The target is the F5/8 type C domain-containing protein from Streptomyces.

Target sequence: MTDIYFRSVGRDSVLLLNVPPDTDGLLPAADVARLREFRGRIDRELPEDLARGARTAAAPGCLTVDLGMEREVDRIRLAEDIRHGQQIEGFAVEAETDGEWSQVAAAGTVGASRILLLAAPVRARRWRVRVTAARAAVHIAEFGLYRSRN

Starting minibinder sequence: SMTRAVERLADRNPGALLVDIPHEPNGPPIQVLFIPVVDDGEPYELIVVYNPYAPEDERLRIFLFDDDGNEVPAEFLAFLDEDGDLRIYRIN

Modelled complex:
Amino acid sequence: MTDIYFRSVGRDSVLLLNVPPDTDGLLPAADVARLREFRGRIDRELPEDLARGARTAAAPGCLTVDLGMEREVDRIRLAEDIRHGQQIEGFAVEAETDGEWSQVAAAGTVGASRILLLAAPVRARRWRVRVTAARAAVHIAEFGLYRSRN
Amino acid sequence: SMTRAVERLADRNPGALLVDIPHEPNGPPIQVLFIPVVDDGEPYELIVVYNPYAPEDERLRIFLFDDDGNEVPAEFLAFLDEDGDLRIYRIN
Repeated sequence: MTDIYFRSVGRDSVLLLNVPPDTDGLLPAADVARLREFRGRIDRELPEDLARGARTAAAPGCLTVDLGMEREVDRIRLAEDIRHGQQIEGFAVEAETDGEWSQVAAAGTVGASRILLLAAPVRARRWRVRVTAARAAVHIAEFGLYRSRN
Repeated sequence: SMTRAVERLADRNPGALLVDIPHEPNGPPIQVLFIPVVDDGEPYELIVVYNPYAPEDERLRIFLFDDDGNEVPAEFLAFLDEDGDLRIYRIN
């Protein structure tokens, strides 16, 4: 049925089928009720940023944060300073354990706000975001580290 | 790719929030994109969910919510244009 509607309306058509709710292969908040719950957890009940007031070190394409002690992290927030435009085209977030850096997340752009959920908490003292591709000079406005309360 | 198209859509919309949800250890994330929109002076939130692990015809899901958090019944046309940019139109 979906294939028939796509072909019947053509590539210039303004009509697509209703996009039905579907929880298969998604986080538990894929249906309407779960999206509201997820939205609330993201917006209103975020825990304290563990990196607030932490020592930072900036190098070309790399921002490192030292939390002062090992902390568990399962959420990461990144933001570019949009006054300098959106420049990041690829990045990785890494955590240092036992003297070695390991990637915990990666994506393309950051933009005005991006949140990365981790599959499991990662315990580390030193964290960094490494820009692997960019259009021009990068200005990171936020590198927040969080442990969800649940 | 749709993953990059969702990123570019986020970048084109001020105030957008893109959330990456891990699914497979070394696979792409499920993306949930929250876009503030205004229609006739009223604020709404468009939510674009891209799940690369779903069947092809179920990978992209689009929702509209009012400022009270209630889902607004809506139908959408969505496609990648010639430049690979995701275009979304409400059709009702």

All structures and outcomes here come from computational prediction rather than measurement, and real binding may differ.

## Step 1: I47→Y, A78→S

Binder residues I47, on strand 3, and A78, on strand 5, start without lasting contact with the target. Carrying I47→Y and A78→S, the binder is predicted to attach more firmly. Y47 lies against the target's helical L35, R36 and R39 and hydrogen-bonds to R36, while S78 forms a backbone hydrogen bond with target L16. The larger ring plausibly bridges a gap, though either edit could account for the gain. Both enter the baseline.

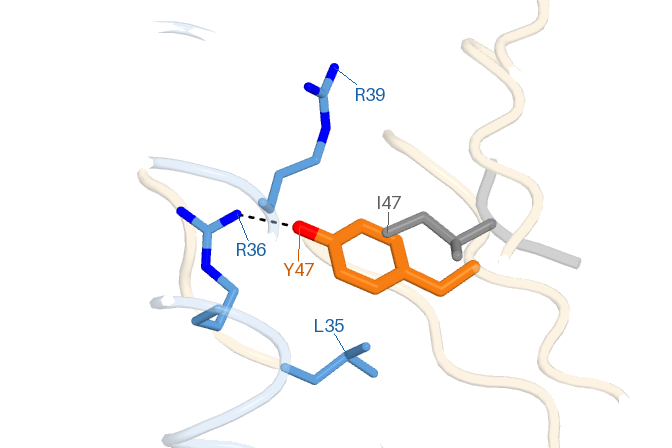
I47→Y beside target L35, R36 and R39, with the old side chain gray, the new one orange and target residues blue. Here and below, any dashes link polar atoms that lie close in one sampled model; the text goes by what most predictions agree on, which may be fewer bonds.

## Step 2: E7→D, Y47→Q, L77→G

The binder's E7, on helix 1, touches target G108 and forms a salt bridge with R114. Its Y47 covers the target helix, and its L77 meets target L15. Swapped into the baseline, E7→D, Y47→Q and L77→G sharply impair predicted binding. D7 keeps the salt bridge but trades G108 for T109, Q47 only grazes the helix, and G77 loses contact. Trimming three side chains probably gives up too much packing.

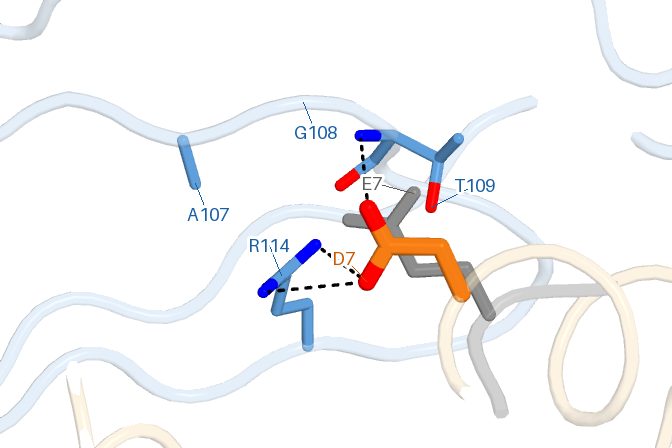
E7→D with target A107, G108, T109 and R114.

## Step 3: E71→Y

E71, in a binder loop, rests against target V32. If E71→Y were made, binding would be expected to improve. Y71 meets the same valine, and the binder settles a little differently. An aromatic ring likely suits this nonpolar neighbor better than a carboxylate does. The edit is carried forward.

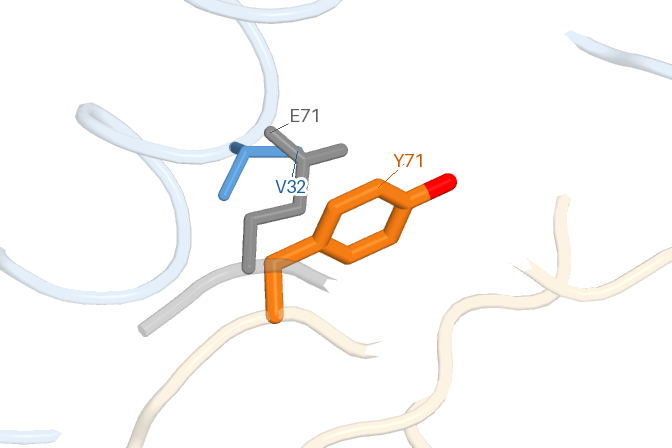
E71→Y next to target V32.

## Step 4: A16→V

The binder's loop residue A16 just brushes target S113. For the A16→V variant, predicted affinity holds steady. Valine skims target A112 and S113, apparently too lightly for its extra bulk to matter. The baseline keeps alanine.

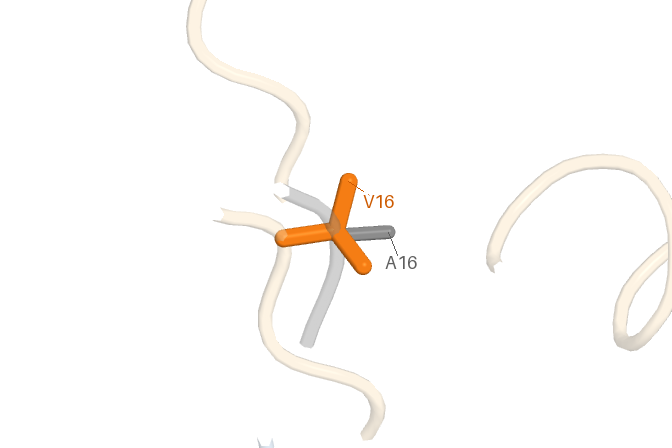
A16→V, with no target residue near enough to draw.

## Step 5: L17→A, L64→Q, G69→L

On binder strand 1, L17 lies against target S113 and I115. Binder L64 has no regular target partner, and the backbone of loop residue G69 hydrogen-bonds to target R36. L17→A, L64→Q and G69→L, applied together, yield a looser binder in the prediction. A17 loses I115, Q64 stays out of contact, and L69 adds a contact with target R39. Lost hydrophobic cover on I115 is a plausible cause, though the edits are not separated.

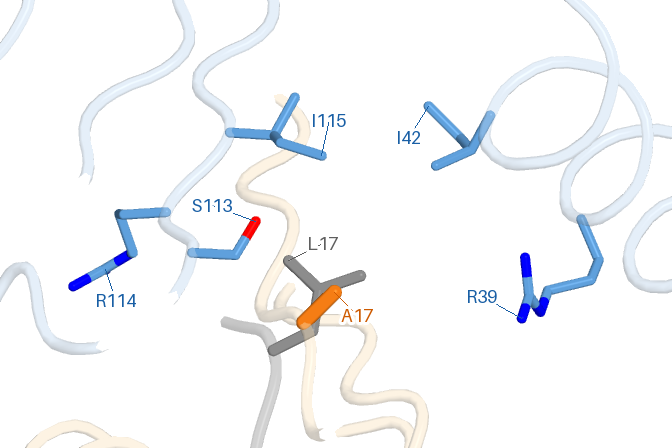
L17→A amid target R39, I42, S113, R114 and I115.

## Step 6: E7→Y, V32→L

Binder E7 hydrogen-bonds to the backbone of target G108 and T109 and pairs with R114. The binder's own V32, on strand 2, touches target F38. Carrying E7→Y and V32→L, the binder is expected to attach far less firmly. The prediction finds no reliable placement, so the new contacts are unknown. Losing the charge pair or crowding F38 could each be responsible.

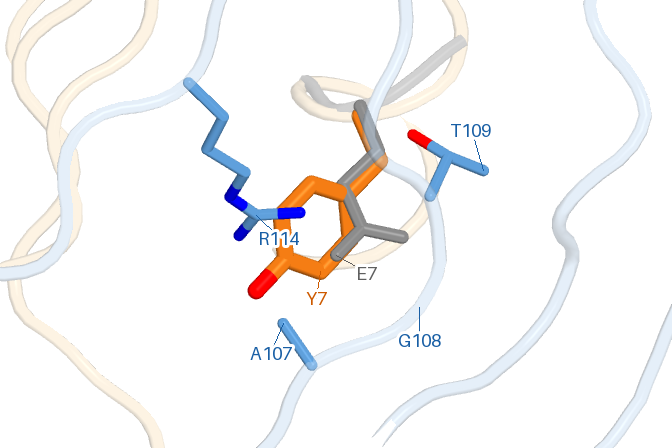
E7→Y, laid onto the earlier design's pose, with target A107, G108, T109 and R114.

## Step 7: A10→G, N26→G, G69→K

Neither A10 on binder helix 1 nor N26 in a binder loop engages the target, while G69 has its backbone bond to target R36. Swapped into the baseline, A10→G, N26→G and G69→K boost predicted binding. K69 keeps that bond, lies along target R39 and forms a salt bridge with D43. The new glycines stay out of contact. The charge pair, which leucine could not offer, is the likeliest benefit, although it is not tested alone. All three edits are kept.

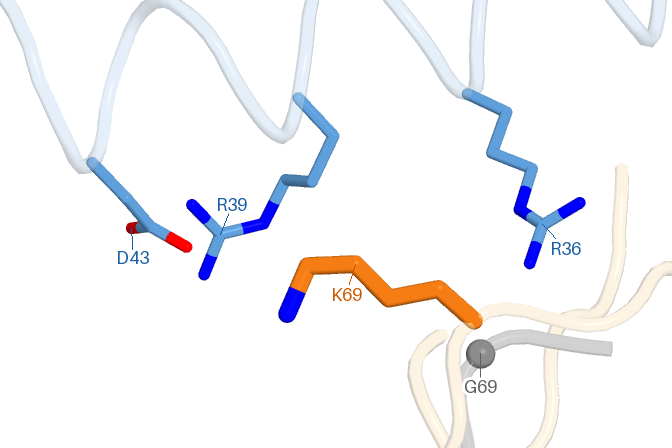
G69→K with target R36, R39 and D43, the old binder laid onto the new pose.

## Step 8: R61→Y, F65→R

On binder strand 4, R61 forms a salt bridge with target D31, and F65 sits against target V32. If R61→Y and F65→R were made, predicted binding would be compromised. Y61 meets target V19 and P21 instead, and R65 hovers near target R36 and R39. The pair removes both a charge partner and a hydrophobic contact, and placing arginine near other arginines may add to the cost.

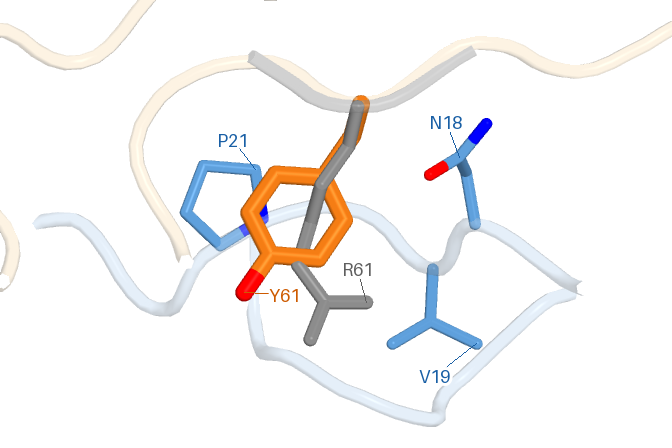
R61→Y with target N18, V19 and P21, the old binder laid onto the new pose.

## Step 9: G10→A, D11→N, S78→A

Binder G10 is out of contact, its helix neighbor D11 touches target Q86 and hydrogen-bonds to T109, and its S78 bonds to the backbone of target L16. For the variant with G10→A, D11→N and S78→A, computed affinity declines. A10 makes no contact, N11 retains only Q86, and A78 just skims target L16 and L17. The two lost hydrogen bonds are the probable reason.

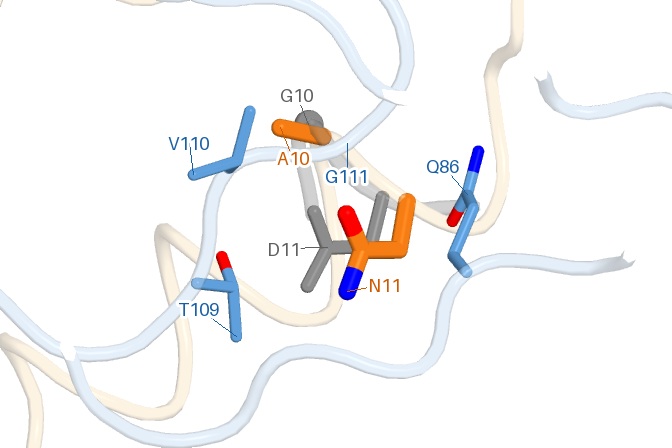
D11→N and G10→A near target Q86, T109, V110 and G111.

## Step 10: A16→F, Q31→Y, E45→Q

The binder's A16 lightly touches target A112 and S113, and its Q31, on strand 2, brushes R114. Its E45, on strand 3, forms a salt bridge with target R39. A16→F, Q31→Y and E45→Q, applied to this binder, are predicted to yield a much looser complex. Neither ring gains real contact, and Q45 keeps only a hydrogen bond to R39. Binder D11 also leaves target T109. Neutralizing E45 may matter, but the rings could equally disturb the fit.

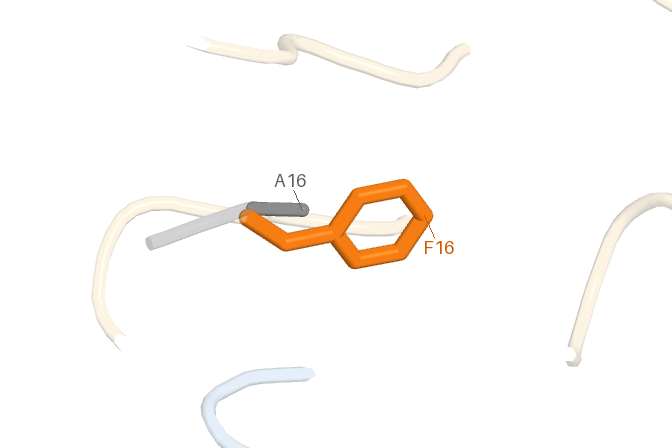
A16→F, with no target residue within drawing range.

## Step 11: K69→R

Binder K69 spans target R36, R39 and D43. Carrying K69→R, the binder is predicted to attach with about equal firmness. Arginine preserves these contacts, including the D43 salt bridge, though its charge comes close to that of R39. Either basic residue seems to serve, and lysine stays.

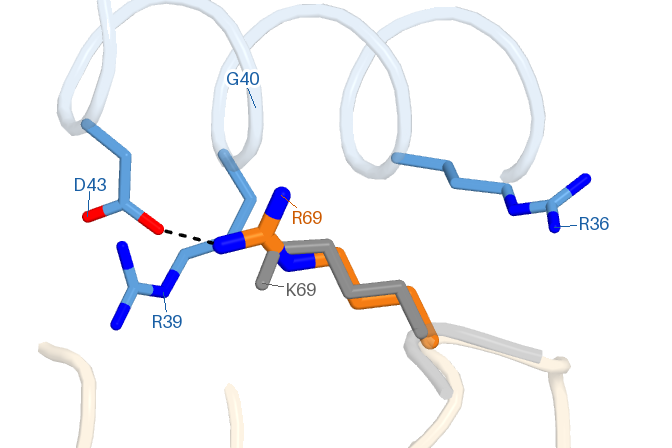
K69→R with target R36, R39, G40 and D43.

## Step 12: D20→V, I62→V

D20, on binder strand 1, pairs its backbone with target I115 and L117, touches L116 and forms a salt bridge with R114. Binder I62 grazes target N18. Swapped into the baseline, D20→V and I62→V severely impair modelled binding. V20 keeps the backbone bonds and meets target A107, R114 and L116, while V62 loses contact. Target R114 loses its salt bridges to both D20 and E7, and a new one from binder D11 apparently cannot compensate.

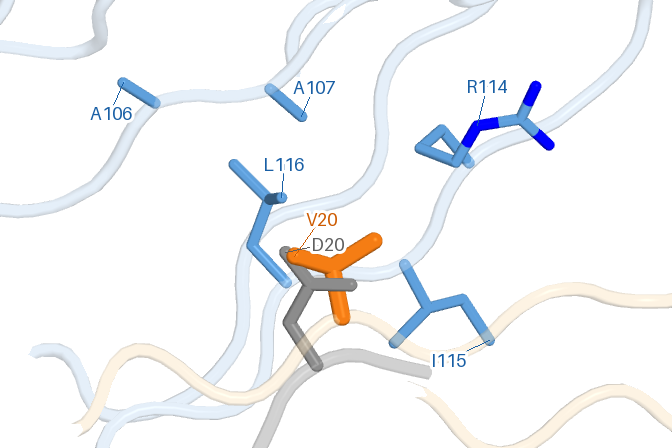
D20→V with target A106, A107, R114, I115 and L116.

## Step 13: I21→V

Binder I21, on strand 1, leans on target F38. If I21→V were made, predicted binding would be essentially untouched. Valine still reaches F38, so the extra carbon appears dispensable. The baseline retains isoleucine.

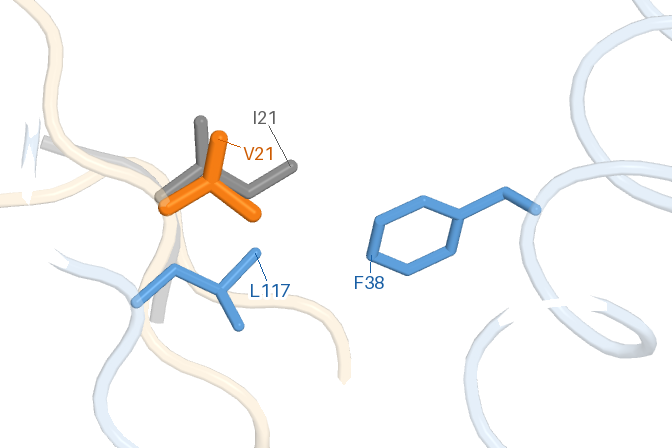
I21→V beside target F38 and L117.

## Step 14: L17→Y, S78→N

The binder's L17 covers target S113 and I115, and its S78 bonds to the backbone of target L16. For the variant with L17→Y and S78→N, predicted affinity declines steeply. Y17 keeps both contacts and adds a hydrogen bond to target R39, while N78 disengages. The lost L16 bond may contribute, or the ring may fit poorly despite its added contact.

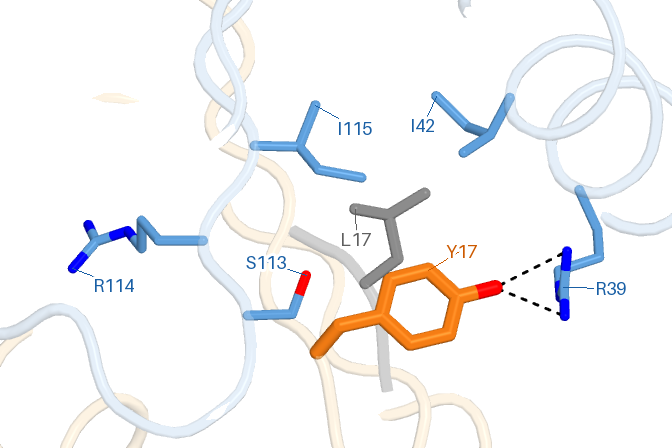
L17→Y among target R39, I42, S113, R114 and I115.

## Step 15: D20→T

Binder D20 combines strand pairing with a contact to target L116 and the R114 salt bridge. D20→T, applied alone, yields a far looser binder in the prediction. Threonine preserves the backbone bonds but loses both other interactions. This edit isolates the position, and since valine kept the L116 contact and its variant also fared badly, the missing negative charge is the best shared explanation.

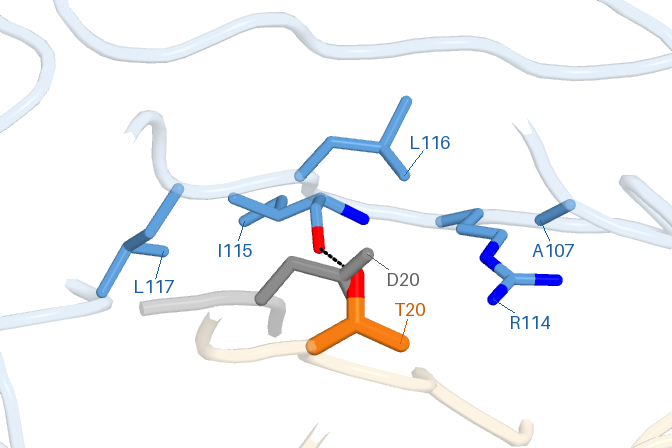
D20→T with target A107, R114, I115, L116 and L117.

## Step 16: F76→Q

F76, on binder strand 5, makes only glancing contact with target N18. Carrying F76→Q, the binder is expected to attach less firmly. Q76 has no lasting contact, and as the binder repositions, its V19 leaves target I42 and its K69 leaves R39. So faint an original contact does not explain the loss, and the ring may instead support the binder's own fold.

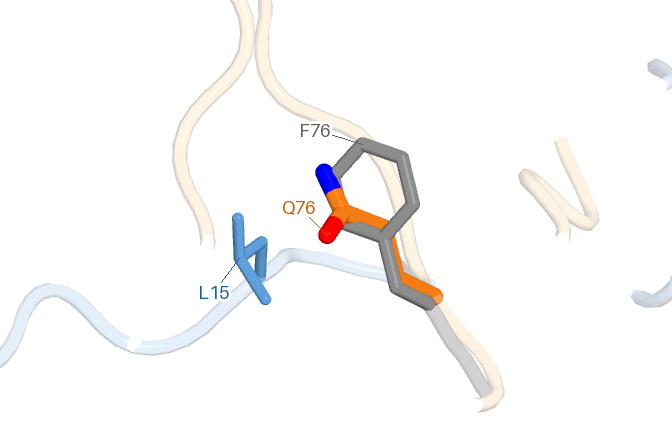
F76→Q near target L15, the old binder laid onto the new pose.

## Step 17: L17→Y, V19→I, F63→I

Binder L17 meets target S113 and I115, V19 nestles among target F38, I42, I115 and L117, and F63, on strand 4, covers target L27, V32 and L35. Swapped into the baseline, L17→Y, V19→I and F63→I greatly impair predicted binding. Y17 hydrogen-bonds to target R39 but abandons the strand contacts, I19 keeps all four partners, and I63 loses target V32. Tyrosine at 17 is common to two large losses, which makes it a suspect without proving its role.

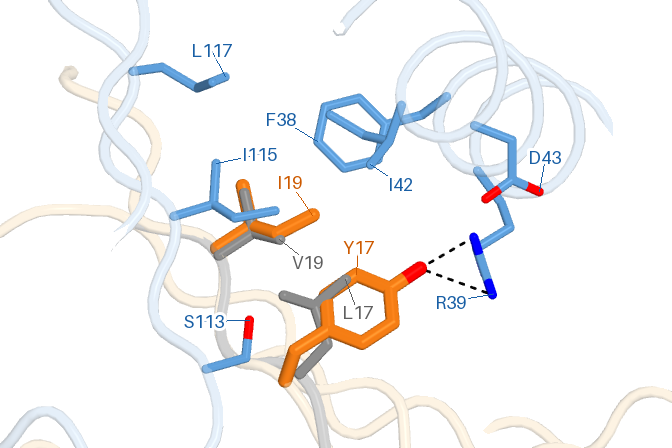
V19→I and L17→Y with target F38, R39, I42, D43, S113, I115 and L117.

## What this target wants

The best design overall comes from step 7 and carries A10→G, N26→G, I47→Y, G69→K, E71→Y and A78→S. It is predicted to bind far better than the starting design, with a confidently modelled interface.

Final sequence: SMTRAVERLGDRNPGALLVDIPHEPGGPPIQVLFIPVVDDGEPYELYVVYNPYAPEDERLRIFLFDDDKNYVPAEFLSFLDEDGDLRIYRIN

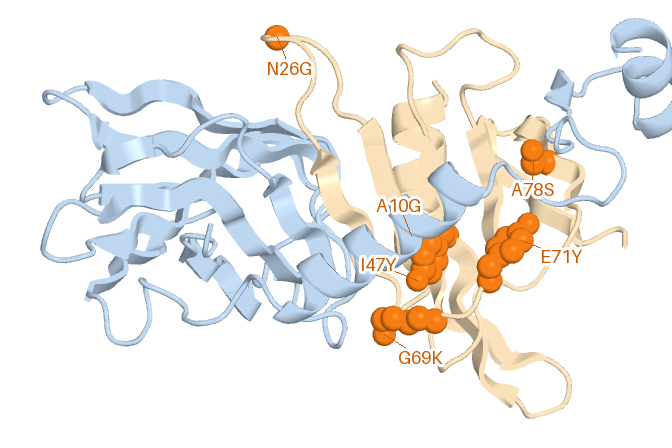
The final complex, with the target pale blue, the binder pale orange and side chains that differ from the start as orange spheres.

The predictions favor a binder strand whose L18 and D20 pair through the backbone with target S113, I115 and L117. The clearest side-chain preference is aspartate at binder position 20, facing target R114. With less direct evidence, they favor keeping the other polar partners: binder E7 with R114, D11 with T109, E45 with R39, R61 with D31, S78 with L16, and lysine or arginine at 69 with D43.

They also favor nonpolar cover around those pairs. Binder L17 and V19 cover target I115, and isoleucine or valine at 21 meets F38. Aromatic residues at binder positions 47, 63, 65 and 71 line the target helix from V32 to R39. Y71 is the one gain shown by a single edit, and in the final model it also reaches target L26 and the backbone of G25.

The predictions argue against neutralizing the binder's acids, shrinking its hydrophobic contacts or replacing F76 with glutamine. Tyrosine at binder position 17 looks risky, and added bulk at 16 shows no benefit.